Designing a nanobody against a glycosyltransferase subfamily 4-like domain

The chemical problem at this site is to cover a mostly helical surface on which leucines and a tryptophan lie among polar and charged groups. Burying the nonpolar side chains is favorable, but polar groups covered along with them need new partners in place of water. The target is a glycosyltransferase subfamily 4-like N-terminal domain-containing protein from a marine sediment metagenome, and the binder is a nanobody (VHH).

Target sequence: MRISFTGTSHRDLTKRQWGELLAYLTKHREEINRIHHGDCINADTQFHALVEHLGMRHLVVLHPPRSSKKRAFCSAPISAAPAPYLKRNRKLATICDVLLAAPAQEREIQRSGTWATIRYARALGRPVKIFIP

Starting nanobody: QVQLQESGGGVVGPGGSLRLACAFSGRTSGISTMAWFRQTPGEERDFVAAIVVALGLPSYGDFVEGRFTITRDNAKNTVNLQMNFLKPEDTADYYCAAIALRRGKPGSWYWGQGTQVTVSS

Folding the sequences together gives this model.
């Protein structure tokens, strides 16, 4: 099972989101064979740390932003070339079997990168698991 | 190699409490995460709780519903599971697990032998 993660670059994961993501990864550890995320500050960084704590770093592929200010520079075996926001969101939604999403708000908002990625994944018929704050 | 030993299992009535403990010994450097799983006959092990050692932050399976608490005792090299408001559905073998990180390789999983919890009506 290939997973993609998307989350906000504007705040850290809540304790709820962190705990539920850890539970998901631990429960599905034997099914997961690839882990994609955006290599952004805040949520992506914390998600990456969870993956590392579970000894799953070898499965990670990074999809970093062009902006060095937004980029976390997580350590992973594979990293795609930095790309613009829309291209990264579409890629994350396209390459997964399941999208894991940790938005900053429980309600869907128009100008959220996380919610945009959710909408792309839903349009492609990809299952989405949302981790509300 | 890491050795894990569970204790604290037993028989309790519905609504009762038990405290499980997992002692770990041996080559404990590199242990990143400690967890509890449970298993009923003929089923896969189900996730109960985890704690990331360095962060002390816990995680729980959906069925826990706030009834269980995982804690780590650094001085004793133990991880404990306080189980409150036990239901017959909580009847299972409970396994302690540890994830050891390996440089440049997948993490190694170590398992205890299990301790039985029986919630009888």
């Amino acid at each position: 099972m290939r997973i993609s993660f998307t989350g906000t670059s504007h705040r850290d994961l809540t304790k709820r989101q962190w705990g539920e993501l850890l539970a998901y990864l631990t429960k599905h550890r034997e099914e997961i064979n690839r882990i994609h995320h955006g290599d952004c500050i805040n949520a992506d960084t914390q998600f990456h740390a969870l993956v590392e704590h579970l000894g799953m770093r070898h499965l990670v592929v990074l999809h970093p932003p062009r902006s060095s200010k937004k980029r976390a520079f997580c350590s992973a075996p594979i990293s795609a070339a930095p790309a613009p926001y829309l291209k990264r969101n579409r890629k994350l939604a396209t390459i997964c079997d399941v999208l894991l999403a940790a938005p900053a708000q429980e309600r869907e908002i128009q100008r959220s990168g996380t919610w945009a990625t959710i909408r792309y994944a839903r349009a492609l018929g990809r299952p989405v698991k949302i981790f509300i704050p | 190699q890491v050795q894990l030993q569970e204790s604290g299992g037993g028989v309790v009535g519905p609504g009762g409490s038990l405290r499980l403990a997992c002692a770990f010994s041996g080559r404990t450097s590199g242990i990143s995460t400690m967890a509890w799983f449970r298993q009923t006959p003929g089923e896969e092990r189900d996730f109960v709780a985890a704690i990331v050692v360095a962060l002390g932050l816990p995680s729980y399976g959906d069925f826990v519903e706030g009834r269980f608490t995982i804690t780590r005792d650094n001085a004793k090299n133990t991880v404990n599971l306080q189980m409150n408001f036990l239901k017959p559905e909580d009847t299972a073998d409970y396994y302690c697990a540890a994830i050891a990180l390996r440089r440049g390789k997948p993490g190694s999983w170590y398992w205890g032998q299990g301790t039985q919890v029986t919630v009888s009506s």

All structures and outcomes are computed from modelled interfaces, and none is measured. Numbering is sequential along each chain and follows no antibody scheme. Mutations are always in the binder, and each variant is made from the running best and compared with it.

At the start, the binder's CDR2 lies against target W18, G19, L22, A23 and H53. CDR1 also meets target H53, CDR3 reaches R29, L54, G55 and H58, and framework F37 and F47 cover target residues from A23 to R29.

1. In the model, A50P with S59N appears to compromise binding severely. In CDR2, A50 only grazes target L22, while S59 rests on G19 and L22 and hydrogen-bonds to the backbone of G19 and A23. The variant has no reliable pose. Proline removes a backbone NH and may distort the strand, but the two mutations cannot be judged separately.

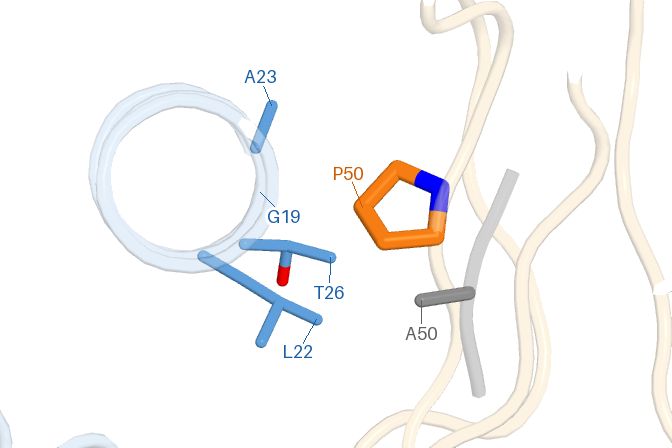
Close-up of A50P near target G19, L22, A23 and T26, with the old side chain gray, the new one orange and target residues blue. Throughout, dashed lines are the polar contacts of just the one model drawn; the description keeps to bonds found in a majority of the models.

2. Our calculations indicate that S59T, I99F and G107S together strongly disfavor complex formation. Besides S59, they alter two CDR3 contacts: I99 against target L54, and a backbone hydrogen bond from G107 to target G55. All three side chains grow, so crowding is possible, but no dependable pose emerges to test that idea.

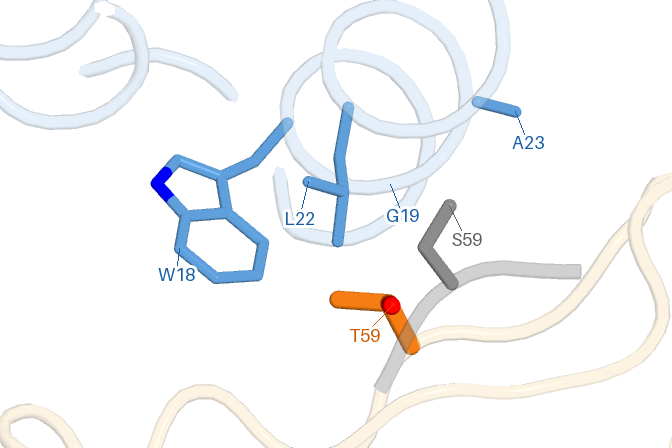
S59T beside target W18, G19, L22 and A23.

3. The CDR2 mutations L55E, L57Y and S59V seem to hurt predicted binding badly. Both leucines originally lie on target W18. The pose shifts, leaving Y57 only brushing W18 and E55 brushing target H53. V59 still meets target G19 but has no hydroxyl and loses the hydrogen bonds. The loop appears to give up nonpolar and polar anchoring at once.

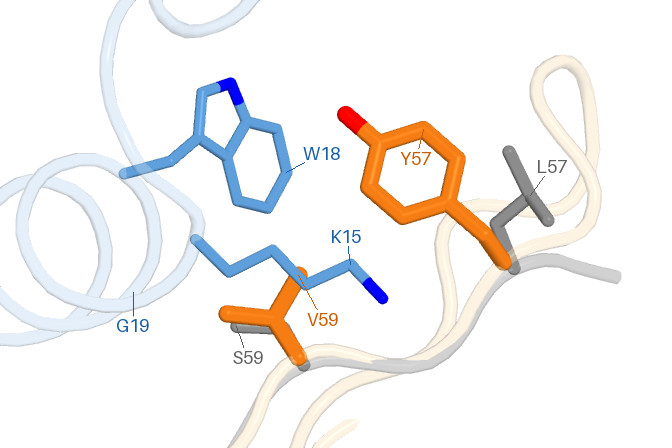
S59V and L57Y near target K15, W18 and G19, with the old binder superposed on the new pose.

4. L55F with L101S appears to weaken modelled binding greatly. L55 contacts target W18, whereas L101 in CDR3 merely skirts target E52, H53 and G55. Phenylalanine keeps position 55 nonpolar, yet no convincing pose is found, and the original contacts do not reveal which change is responsible.

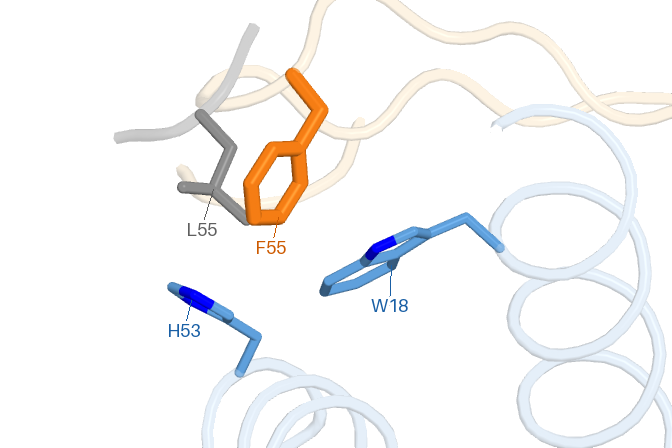
L55F with target W18 and H53.

5. The calculations show L55I with I99M strongly disfavoring the complex. I55 stays on target W18, and M99 keeps L54 while adding G55. Binder V52 also gains target L22, and W109 gains T26. These contacts do not explain the result, and they show that touching more of the target need not improve a design.

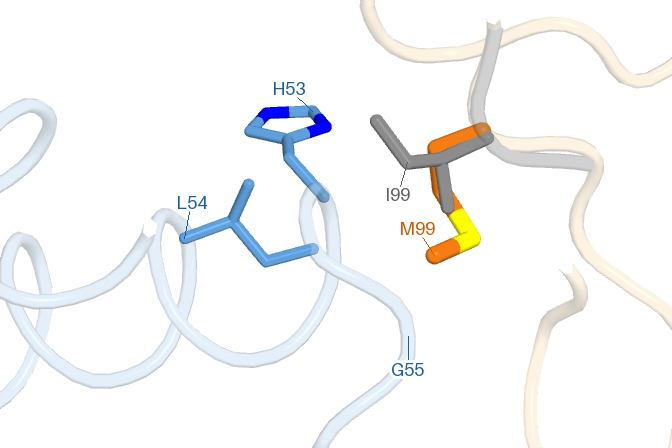
I99M with target H53, L54 and G55.

6. S32N, V52Y and L57Y seem very harmful to predicted binding. S32 in CDR1 hydrogen-bonds to the backbone of target H53, V52 sits against that histidine, and L57 covers target W18. The model cannot place the variant with confidence. Larger residues on both sides of H53 may leave it too little room.

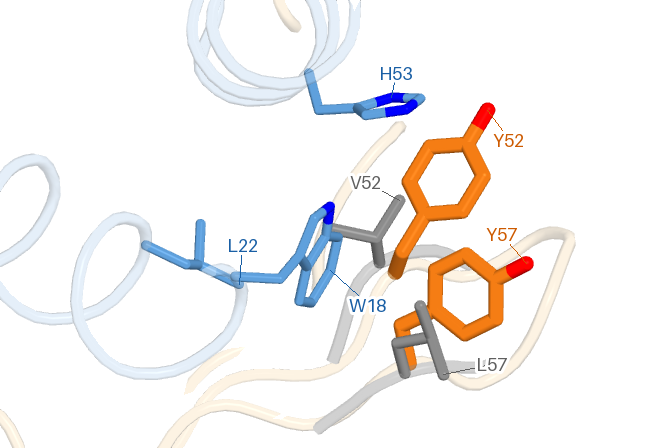
V52Y and L57Y near target W18, L22 and H53, with the variant superposed on the earlier pose.

7. As modelled, T33Q, L55H and S59L appear to impair binding severely. They replace T33 in CDR1, which hydrogen-bonds to the backbone of target H53, along with a leucine on target W18 and the serine bonded to the target helix. With three contacts altered and no trustworthy pose, the cause remains open.

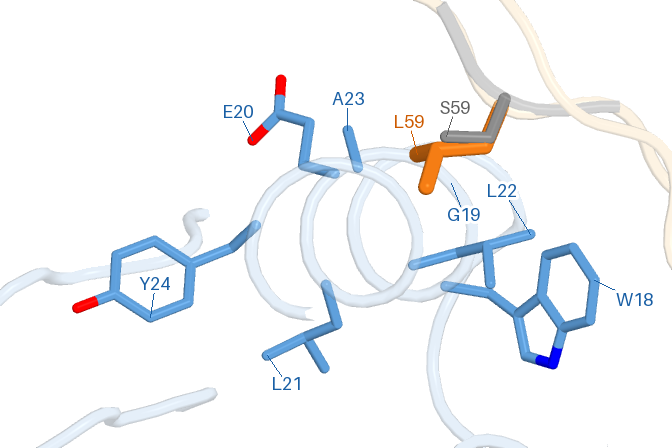
S59L along target W18 to Y24, with the variant superposed on the earlier pose.

8. Our calculations indicate that L55N, L57A and L101R are highly unfavorable for association. Both leucines on target W18 give way, one to a polar amide and one to a methyl group, which plausibly uncovers the indole. Arginine at 101 might in principle pair with nearby target E52, but no reliable pose supports this.

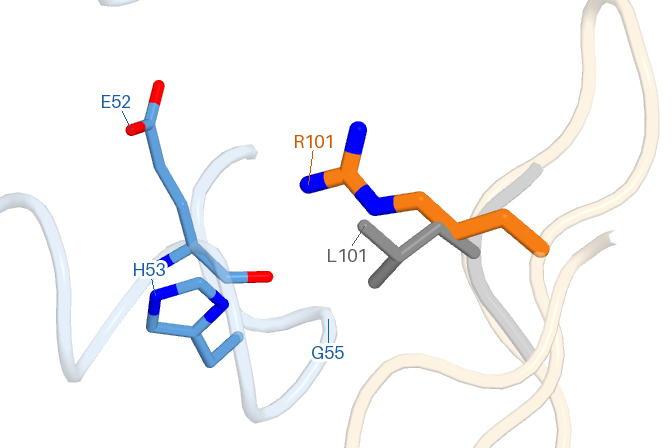
L101R near target E52, H53 and G55, with the variant superposed on the earlier pose.

9. S59E, P106T and G107L seem to damage predicted binding heavily, and the pose becomes uncertain. Glutamate cannot donate hydrogen bonds to the target backbone as serine can. In CDR3, losing both the proline on target H58 and the glycine bonded to target G55 may reshape the loop. The starting design remains the running best.

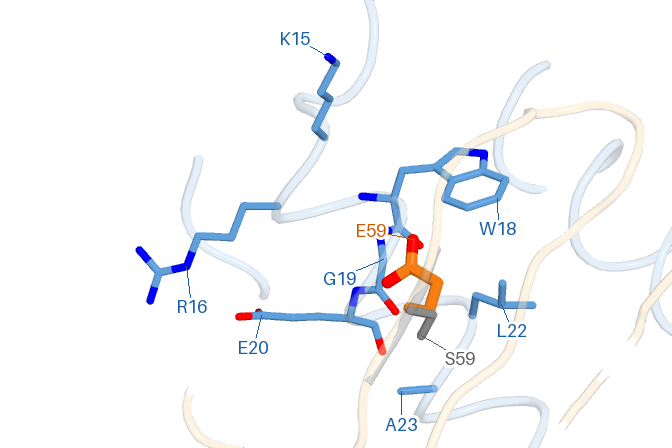
S59E near target K15, R16, G19, E20 and A23, with the variant superposed on the earlier pose.

10. In the model, T33V, V52I and S59W appear to boost binding. W59 spreads over target G19, L22, A23 and L54 and hydrogen-bonds to T26 and the L22 backbone. I52 stays on target H53, while V33 gives up threonine's hydrogen bond to it. Packing of S32 on H53 and of L55 on target W18 is also lost. The broad indole contact may outweigh these losses, although it is not tested alone. All three mutations enter the running best.

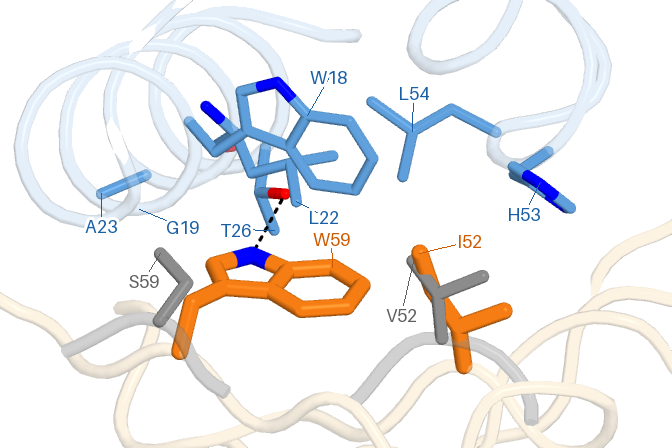
S59W and V52I with target W18, G19, L22, A23, T26, H53 and L54.

11. Our calculations indicate that L57R, P106D and W109K strongly disfavor complex formation. Three charges replace residues resting on target W18, H58 and R29, respectively. Lysine at 109 in CDR3 could be repelled by the arginine, and all three would be costly to bury, but the variant yields no credible pose.

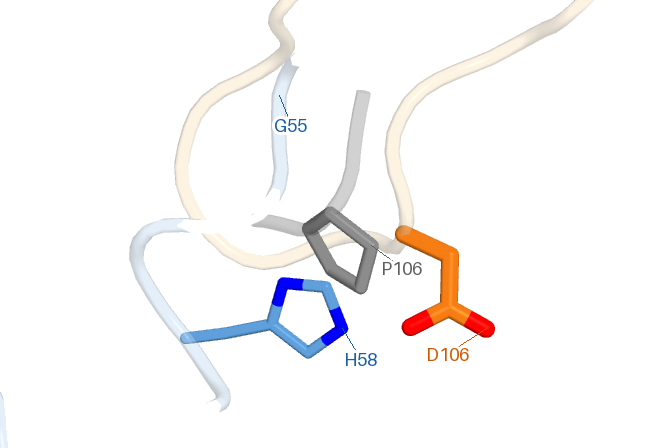
P106D near target G55 and H58, with the variant superposed on the earlier pose.

12. L55M, L57S and I99T seem to hurt modelled binding considerably. L55 is by now marginal at the interface, but L57 still covers target W18 and I99 covers target L54. Smaller hydroxyl-bearing residues probably match those nonpolar partners poorly. No pose is well enough defined to confirm this.

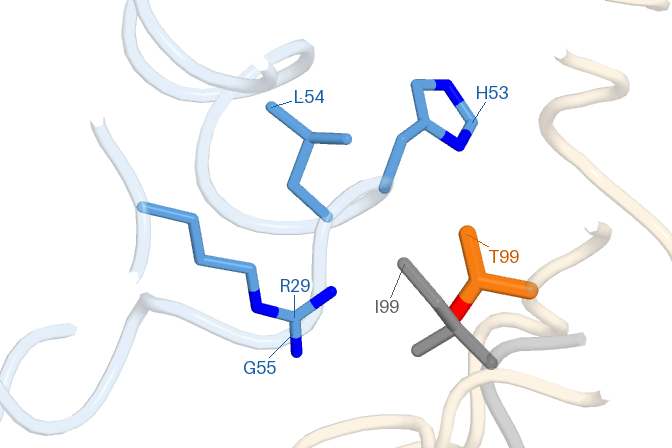
I99T with target R29, H53, L54 and G55.

13. L57W with P58A appears to strengthen predicted binding. W57 keeps target W18 and extends to G19. Binder I52 and L55 also settle on W18, and V33 on target H53, while W59 lets go of target L22 and F47 of T26. Position 58 has no lasting target contact before or after, so alanine may act by freeing the CDR2 backbone. Both mutations are carried forward.

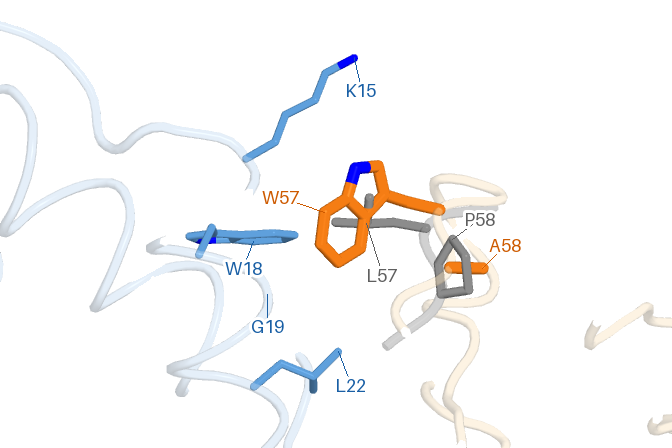
L57W and P58A near target K15, W18, G19 and L22.

14. The calculations show V53E with W57L disfavoring the complex. The restored leucine lies on target W18 and L22 instead of W18 and G19, and I52 leaves W18. New contacts from S32, A50 and L55 evidently do not compensate. Binder position 53 stays clear of the target, so the penalty could reflect either thinner cover of W18 or an indirect effect of the charge. The running best keeps W57.

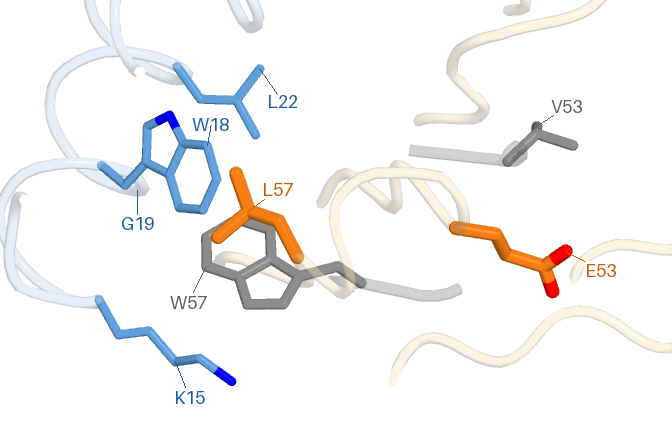
W57L and V53E near target K15, W18, G19 and L22.

15. W57L, W59G and G107S seem to help predicted binding. In the running best, W59 has moved onto target K15, R16, G19 and E20, and glycine leaves only faint contact with that helix. L57 holds target W18, though I52 and L55 lose it, and F37 loses target T26. Meanwhile, S107 trades the backbone bond to target G55 for one to R29, S32 gains packing and a further hydrogen bond with target H53, and V33 gains L54. Removing two indoles may let the binder reseat. W57L and G107S each occurred in a poorer variant, so context appears to matter. This variant becomes the running best.

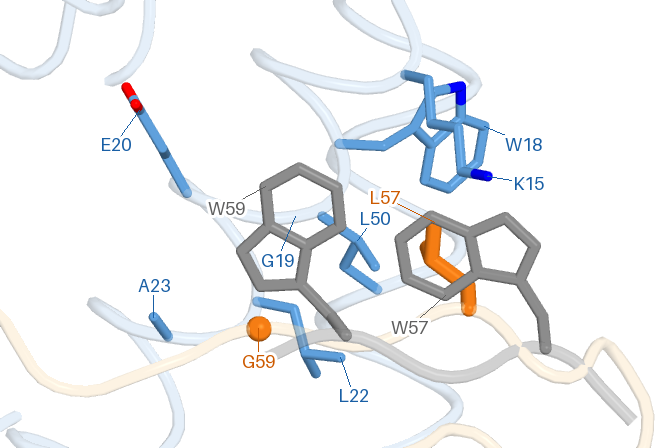
W59G and W57L with target K15, W18, G19, E20, L22, A23 and L50.

16. In the model, A50I with G59H appears to compromise binding severely, leaving no reliable pose. A50 now fits against target L22 and T26, and G59 lies near G19, L22 and A23. The reseated binder may have no room for added bulk at one or both positions.

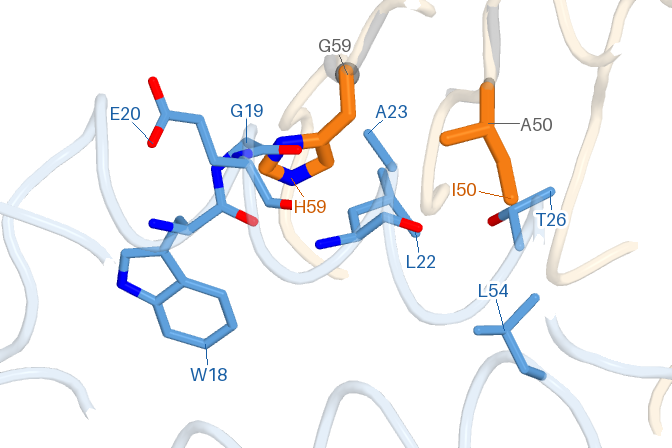
G59H and A50I near target G19, L22, A23 and T26, with the variant superposed on the earlier pose.

17. Our calculations indicate that V33T, I52V and W109E are roughly neutral toward complex formation. T33 regains its bond to the target H53 backbone, and V52 keeps target L22 and H53. W109 had covered target T26 and R29 and hydrogen-bonded to E30, whereas E109 forms a salt bridge with R29 but sits near the like-charged E30. S107 loses its bond to R29, while L55 and L57 gain contacts. Gains and losses seem to cancel, and the running best is unchanged.

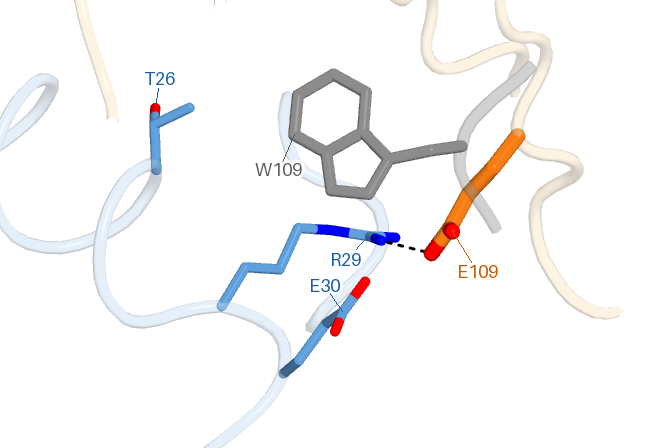
W109E with target T26, R29 and E30.

18. I51W with L57S seems to hurt predicted binding badly. I51 in CDR2 just brushes target L22, and W51 finds no steady partner. S57 still meets target W18, but with little nonpolar surface. Although L55 and P106 gain contacts, S32 loses its packing and one hydrogen bond at target H53, and I99 leaves L54, suggesting that the disturbance spreads beyond CDR2.

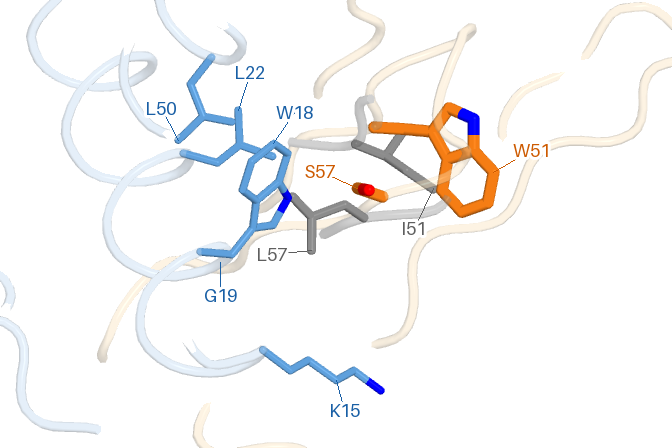
L57S and I51W near target K15, W18, G19, L22 and L50.

The best design overall is variant 15, which carries T33V, V52I, P58A, S59G and G107S relative to the start. It has a confidently modelled interface and is predicted to bind far better than the starting nanobody.

Final nanobody: QVQLQESGGGVVGPGGSLRLACAFSGRTSGISVMAWFRQTPGEERDFVAAIIVALGLAGYGDFVEGRFTITRDNAKNTVNLQMNFLKPEDTADYYCAAIALRRGKPSSWYWGQGTQVTVSS

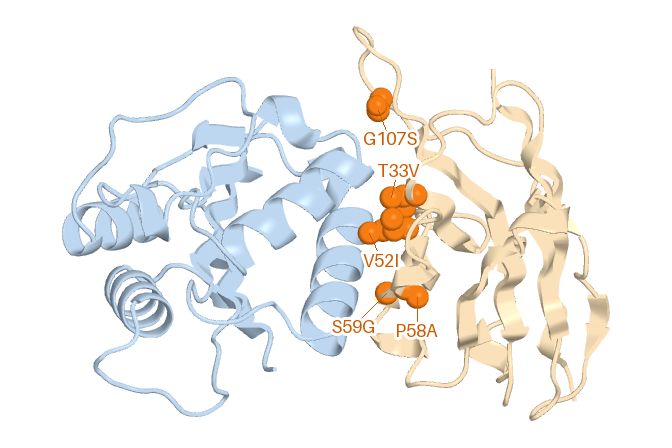
The whole final complex, with the target pale blue, the binder pale orange and side chains that differ from the start as orange spheres.

The predictions favor nonpolar cover of the target's helices, edged with hydrogen bonds. Because every variant combines mutations, the preferences at single positions are inferences. Target W18 is best met by leucine or tryptophan at binder position 57. Target L22, H53 and L54 suit the aliphatic group of V33, A50, I52 and I99, with threonine at 33 and valine at 52 tolerated in one combination. Binder S32 supplies hydrogen bonds to H53, and F47 covers target A23, T26 and K27. At target R29 and E30, the favored partners are the S107 backbone and W109, and a variant with glutamate at 109 brings no net gain. Position 59 follows no simple size rule, since tryptophan and glycine each appear in an improved design.

The predictions argue against enlarging A50, replacing I99, or putting small, polar or charged residues at 57. They also favor keeping L55, as every variant that replaces it fares much worse, even though it is not a main contact in the final design.